Student: The target is a single-stranded DNA-binding protein from Lactobacillales: MNQFSGIGRVVRQIELIETPQGNNVINNVLAIPKRRNTNEQSADFIPFVVWGKTAELMHQYVKKGHQIGVSGHFQSRHYTNKQEQTVYVVELVVESITFTQSHGSDREDSDLTPESLAELFQ

The starting nanobody, numbered sequentially, is: EVQLQASGGGFVQPGGSLRLSCAASGATSSNYAIGWFRQAPGKEREFVSAIIVGSRTYHYYADSVKGRFTISRDNSKNTVYLQMNSLRAEDTATYYCAWRSLVLDSDSYAYWGQGTQVTVSS

The predicted pose of the binder on its target:
Amino acid sequence: MNQFSGIGRVVRQIELIETPQGNNVINNVLAIPKRRNTNEQSADFIPFVVWGKTAELMHQYVKKGHQIGVSGHFQSRHYTNKQEQTVYVVELVVESITFTQSHGSDREDSDLTPESLAELFQ
Amino acid sequence: EVQLQASGGGFVQPGGSLRLSCAASGATSSNYAIGWFRQAPGKEREFVSAIIVGSRTYHYYADSVKGRFTISRDNSKNTVYLQMNSLRAEDTATYYCAWRSLVLDSDSYAYWGQGTQVTVSS
């Protein structure tokens, strides 16, 4: 089984990029708070990639700083560097994103205006 | 696949009331949105009201209907209601309901019901 599930905040501006093959992709980072039994707080910063329709939906509805639920899997790739060494890279491939709404105590920074609500049903 | 049936429209005098129903079947997500929209002849479809369901439930209204319309939900019947009070001629339109999961993945779609006509005339 190869499965990731996590809740974290989107770290960077969301950019939807089209590959030469016509596929949509987003690369970003998920900040997941560390457990308190470490020296210092902060977050784990987990790079992720999302493809296709899920990427389009993420770009449409999710913004930098937004807390989201993420489900996906890890994959590895490798390449040969200039020193002719094999380098392995592990990446998180996001398969689904769950909205988590802003904490409701007083922040009107929700994206749920009449216009954004209309777009939710597109 | 989610199927939506909108009903409850009719003819009513200004100041009157109607209750619209949107029955959903096939919906399995616990995180979802249901919205009401309306479209008058020759005009663009506009947002009326929405209910957002997840760990919390949120209710939203267009400014033009605040204080007059109330959206509500019956969990036991997968049905959402729009109580429309103090109706005006400008509320005359075909009313549509829509549903979508807030779990965004490659199979995430918005679903629309067939409309129900509301006519407010003296």

All structures and binding effects here are computed and await experimental testing.

What does R100P+S108A do in the binder's CDR3? R100 lies against target L120 and hydrogen-bonds to its backbone, while S108's backbone bonds to target K53.

Tutor: The modelled interaction gets weaker, with no reliable placement of the binder. Proline cannot donate arginine's hydrogen bonds and may distort the loop, though S108A could contribute.

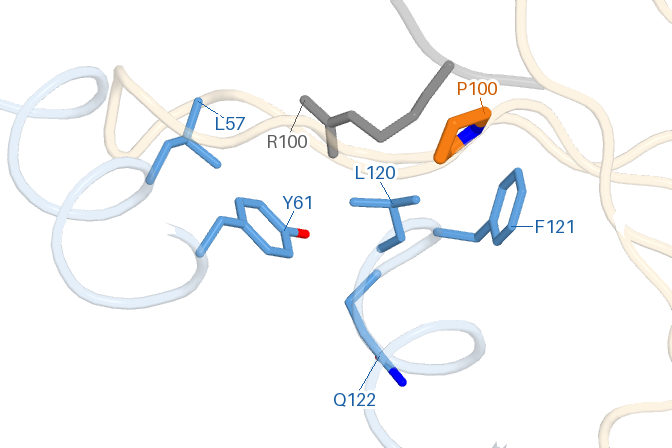
R100P overlaid on the earlier pose near target L120 and F121, with the old side chain gray, the new one orange and the target blue. Here and below, any dashes link polar atoms that lie close in one sampled model; a bond that most other predictions lack is treated as absent in the text.

Student: And G54I+Y58R in CDR2? G54 has no stable partner, and Y58 rests on target Q101.

Tutor: The pair is predicted to improve binding and becomes the best design so far. I54 meets target F99, and R58 forms a salt bridge with target D109. Added hydrophobic contact and charge pairing could both help.

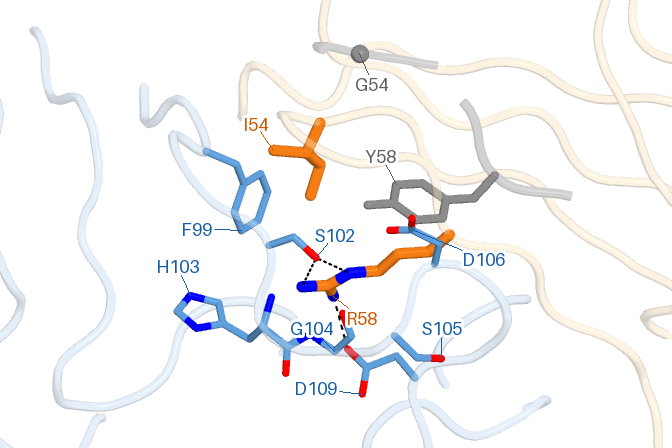
G54I+Y58R near target F99 and D109.

Student: Next is N31M+L102N+S106F. N31 in CDR1 grazes target T98 and F99. In CDR3, L102 leans on that same F99, and S106's backbone bonds to target T54.

Tutor: The calculation disfavors this, and the binder's position becomes uncertain. Polar asparagine may suit the aromatic ring poorly, but any of the edits could be responsible.

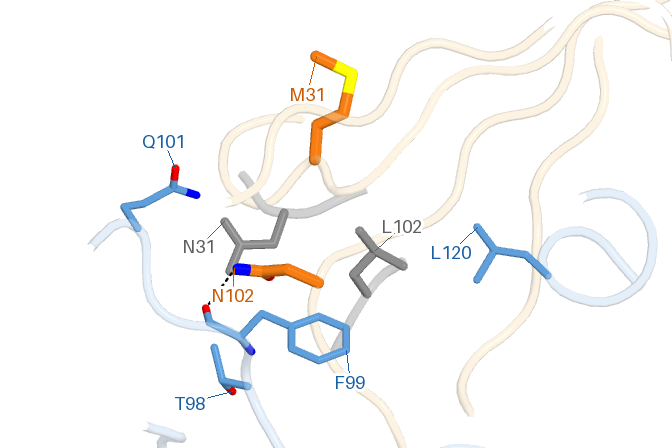
N31M and L102N near target T98 and F99.

Student: What about S55Y+L104I? S55 in CDR2 brushes target Q101. L104 in CDR3 nestles among target L57, I97 and F99, pairing backbones with I97.

Tutor: It is less likely to bind, by the model, which finds no dependable pose. Isoleucine branches nearer the backbone and may fit badly, or the tyrosine may crowd CDR2.

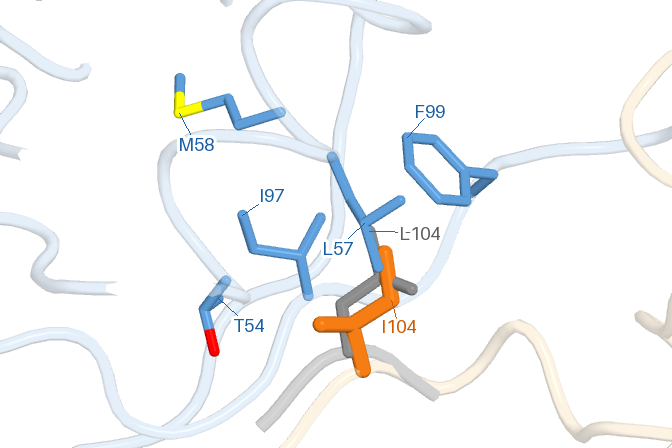
L104I near target L57, I97 and F99.

Student: How does L104M+D105N fare, changing that leucine and its neighbor, which touches target S96?

Tutor: It is predicted to impair binding, and no clear arrangement emerges. Methionine is still hydrophobic, so shape may matter, although the lost charge is a second suspect.

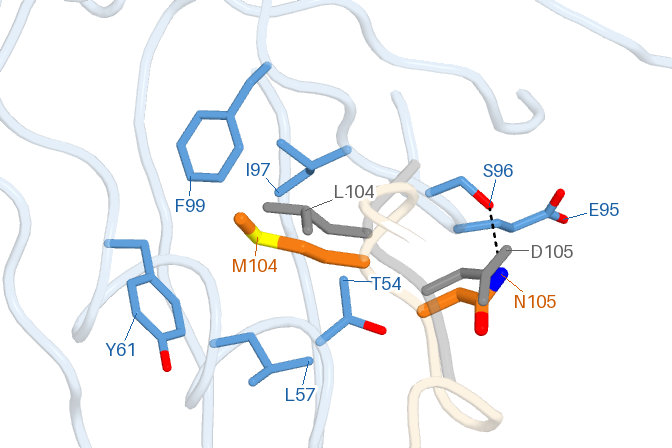
L104M+D105N near target L57, S96 and I97.

Student: And I54T+L102E, where both old residues contact target F99?

Tutor: The modelled interaction weakens, leaving the pose unresolved. Both replacements are more polar, which probably costs hydrophobic cover on that ring.

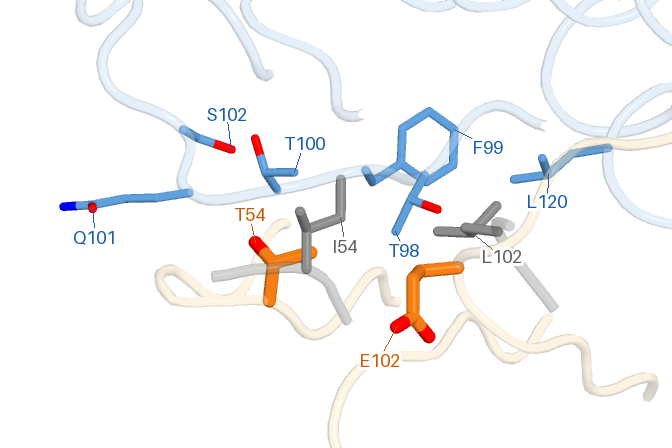
I54T+L102E around target F99.

Student: What of N31V+A110T? N31 is still at the edge of target T98 and F99, and A110 in CDR3 touches target F121.

Tutor: This is predicted to be harmful, with no trustworthy pose. Threonine may be too bulky beside F121, but valine's effect cannot be separated.

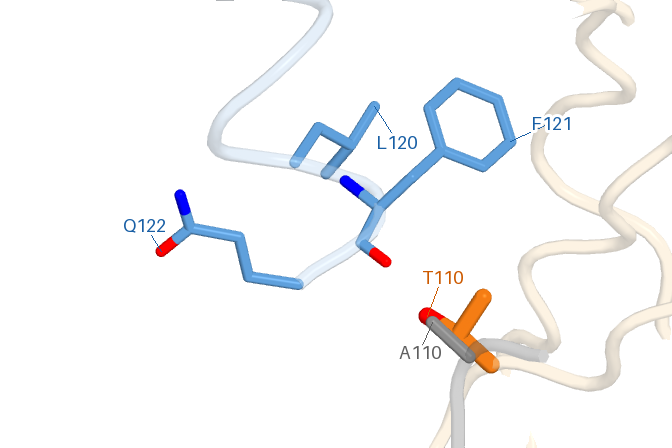
A110T near target L120, F121 and Q122.

Student: Back in CDR2, how about I52T+R58K? I52 only skims target L117 and L120, and R58 pairs with target D109.

Tutor: The calculation favors it, so both edits carry forward. T52 settles against target L117, and K58 pairs with target D111. Binder F47, I54 and Y60 gain contacts with target A118, Q101 and T113, respectively, suggesting that the smaller threonine may allow closer seating.

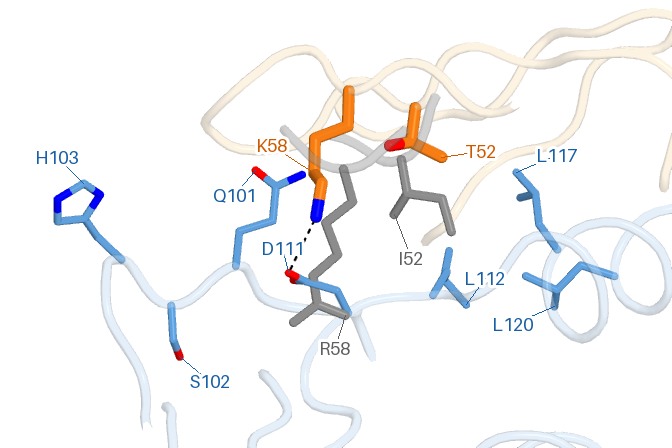
I52T+R58K near target D111, L117 and L120.

Student: What happens with L102S+L104Y? L102 now touches target F99 and L112, while L104 keeps its place among target L57, I97 and F99.

Tutor: The modelled interaction gets much weaker, and the binder finds no definite position. Serine probably leaves a gap, while tyrosine may overfill the neighboring site.

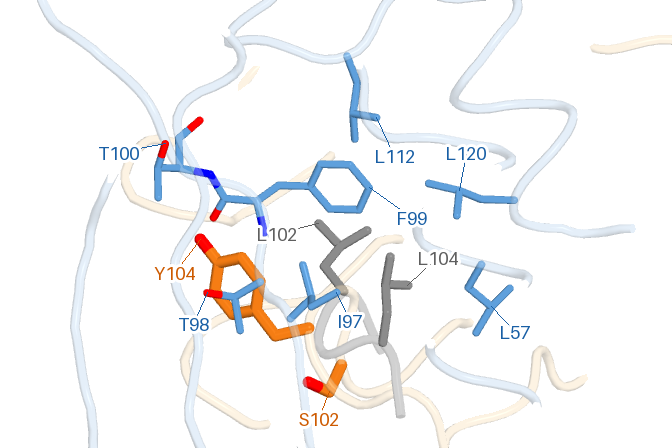
L102S+L104Y overlaid on the earlier pose near target L57, I97, F99 and L112.

Student: And K58R+D105S+S106D? K58 pairs with target D111, D105 touches target S96, and S106's backbone bonds to target T54.

Tutor: This is more likely to bind, by the model, and is the new best design so far. D106 keeps that bond and adds others to target T54 and the backbones of K53 and T54. S105 still touches target S96, while R58 loses the salt bridge and merely grazes target S110. Aspartate suits the exposed backbone amides at a helix start, so capping the target helix plausibly outweighs that loss and two lost packing contacts.

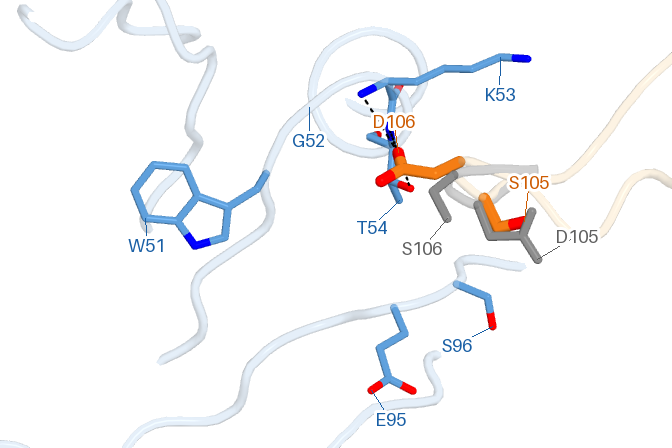
D105S and S106D near target K53, T54 and S96.

Student: What does T52I+R58K do from here? T52 rests on target L117, and R58 hardly reaches target S110.

Tutor: It is predicted to impair binding sharply. K58 bridges to target D109, but I52 only skims target L117 and L120. Other contacts reshuffle, with binder S55 losing its bond to target Q101 and binder R100 leaving target F121. Lysine appeared in a favored design, so isoleucine is the likelier cause, though both residues were tolerated earlier.

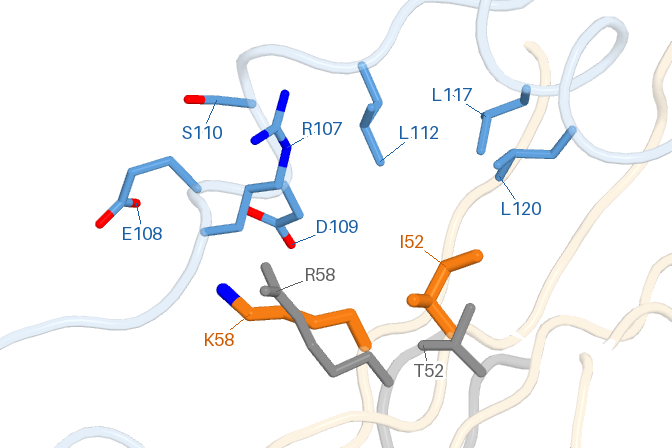
T52I+R58K near target D109, L117 and L120.

Student: How about I34S+V103I? I34 by CDR1 has marginal contact with target F121, and V103 in CDR3 lies on target T98.

Tutor: The calculation strongly disfavors it. Both contacts persist, binder I54 leaves target T100, and binder R58 gains a bridge to target D111, which hardly explains the drop. Position 34 usually faces a nanobody's core, so serine may loosen the fold.

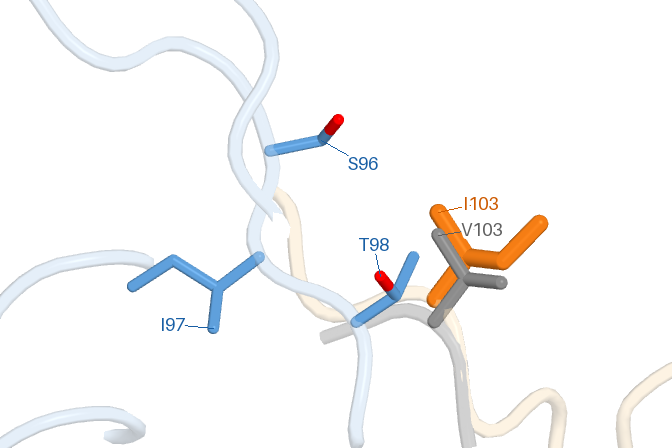
V103I near target S96, I97 and T98.

Student: And Y109R+A110G in CDR3? Y109 just reaches target K53, and A110 sits against target F121.

Tutor: The modelled interaction gets stronger, and both edits stay. R109 remains peripheral, G110 only brushes target F121 and Q122, and binder A50 now contacts F121. Removing a methyl group may let that ring settle differently, though neither edit is isolated.

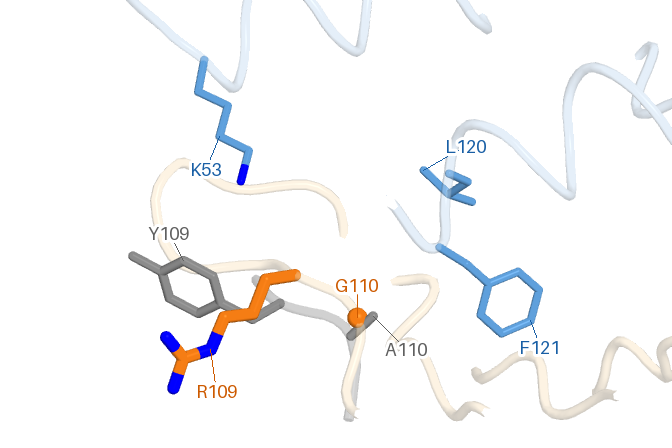
Y109R+A110G near target K53, L120 and F121.

Student: What about L104M+S108T? L104 still contacts target L57, I97 and F99, and S108's backbone bonds to target K53.

Tutor: This is far less likely to bind, by the model, and its placement is uncertain. Methionine has now appeared in two disfavored pairs, which suggests the site prefers leucine's shape.

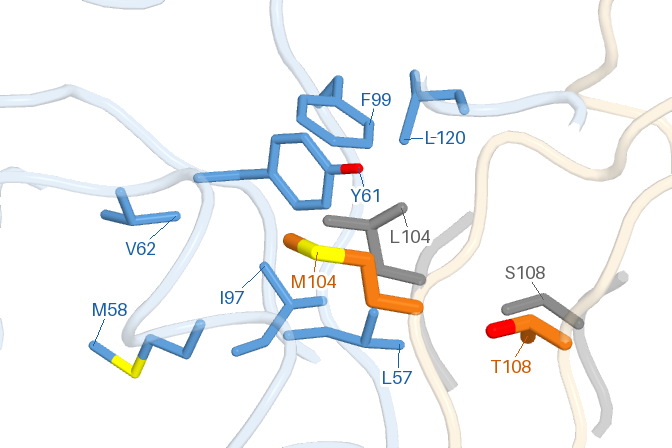
L104M and S108T, with target L57, I97 and F99.

Student: How does R56E+L102F do? R56 in CDR2 bonds through its backbone to target Q101, and L102 touches target F99.

Tutor: It is predicted to be very harmful. F102 reaches target F99, L112 and L120, but E56 loses the bond, and binder A50 and V103 lose contact with target F121 and T98. The larger ring may displace its neighbors, or the target's nearby acidic stretch may repel glutamate.

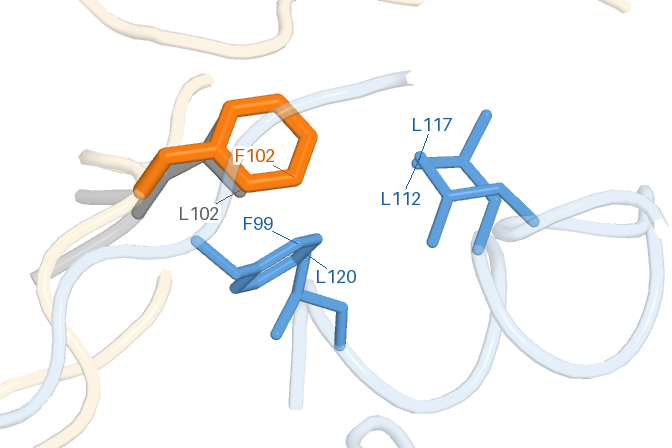
L102F near target F99, L112 and L120.

Student: And R56P+L102D, replacing the same partners of target Q101 and F99?

Tutor: Here the modelled interaction is far weaker. P56 has no lasting contact, while D102 touches target F99 and pairs with its backbone. Despite gains at binder Y32 and G110, binder A50, T52 and R100 lose interactions with target F121, L117 and L120. Proline may bend CDR2, and placing a charge against a hydrophobic patch is probably costly.

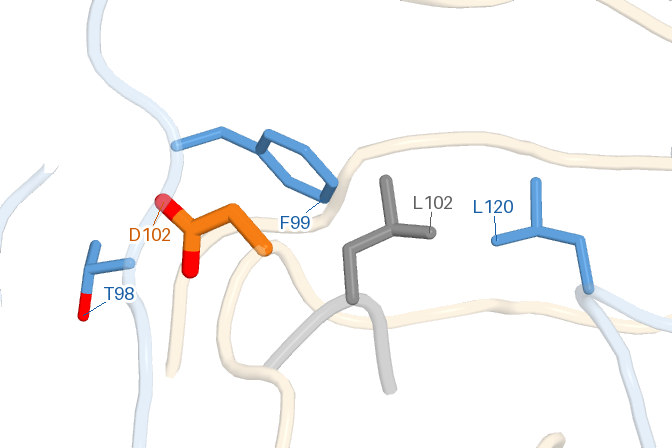
L102D near target T98, F99 and L120.

Student: What about A98M+D106N? A98 at the base of CDR3 touches target F121, and D106 hydrogen-bonds to target K53 and T54.

Tutor: The calculation disfavors this heavily. N106 keeps the bonds and M98 touches F121, but binder W112 loses that ring. Methionine may crowd it, and neutral asparagine may cap the helix less well.

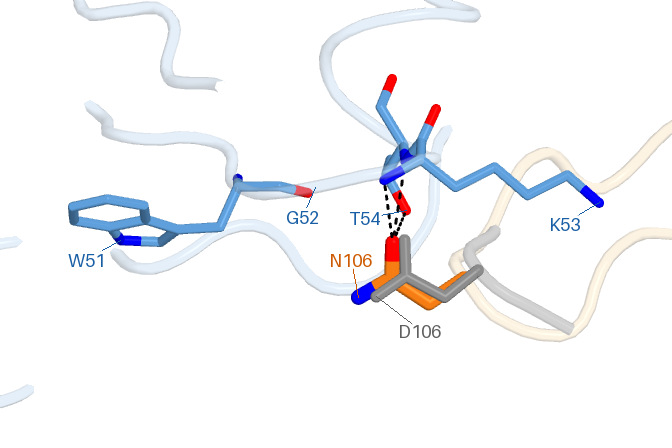
D106N near target G52, K53 and T54.

Student: Which design comes out best overall?

Tutor: The one from the Y109R+A110G round, with a confidently modelled interface and much stronger predicted binding than the start. It carries I52T+G54I+Y58R+D105S+S106D+Y109R+A110G: EVQLQASGGGFVQPGGSLRLSCAASGATSSNYAIGWFRQAPGKEREFVSAITVISRTRHYYADSVKGRFTISRDNSKNTVYLQMNSLRAEDTATYYCAWRSLVLSDDSRGYWGQGTQVTVSS

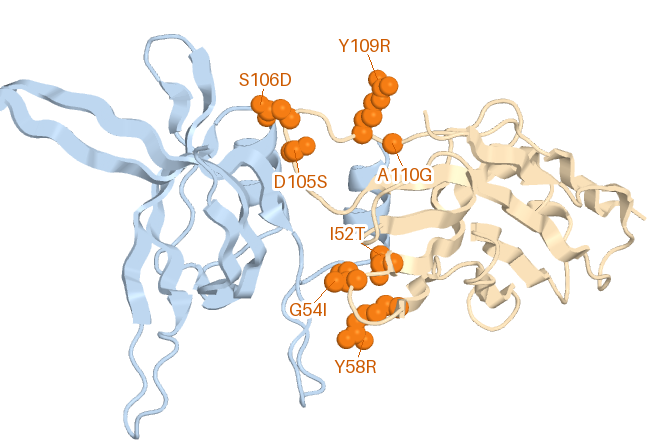
The final complex, with the target pale blue, the binder pale orange and changed side chains as orange spheres.

Student: So what does this target want from a binder?

Tutor: The predictions favor hydrophobic cover in two places. Target F121 is surrounded by binder F37, R100 and W112 and the small A33, A50 and A98, with binder F47, T52 and Y60 holding the rest of its helix. Target L57, I97 and F99 take leucine at binder 104, while F99 also takes leucine at 102 and isoleucine at 54. Alongside these, they favor backbone pairing with target I97, aspartate at binder 106 against target K53 and T54, and CDR2 hydrogen bonds to target Q101.

They argue against replacing either leucine, adding bulk at binder 98 or 110, putting proline at 56 or 100, or making 34 polar. Salt bridges from binder 58 do not track the outcome. Since edits always come in groups, each single-position preference remains an inference.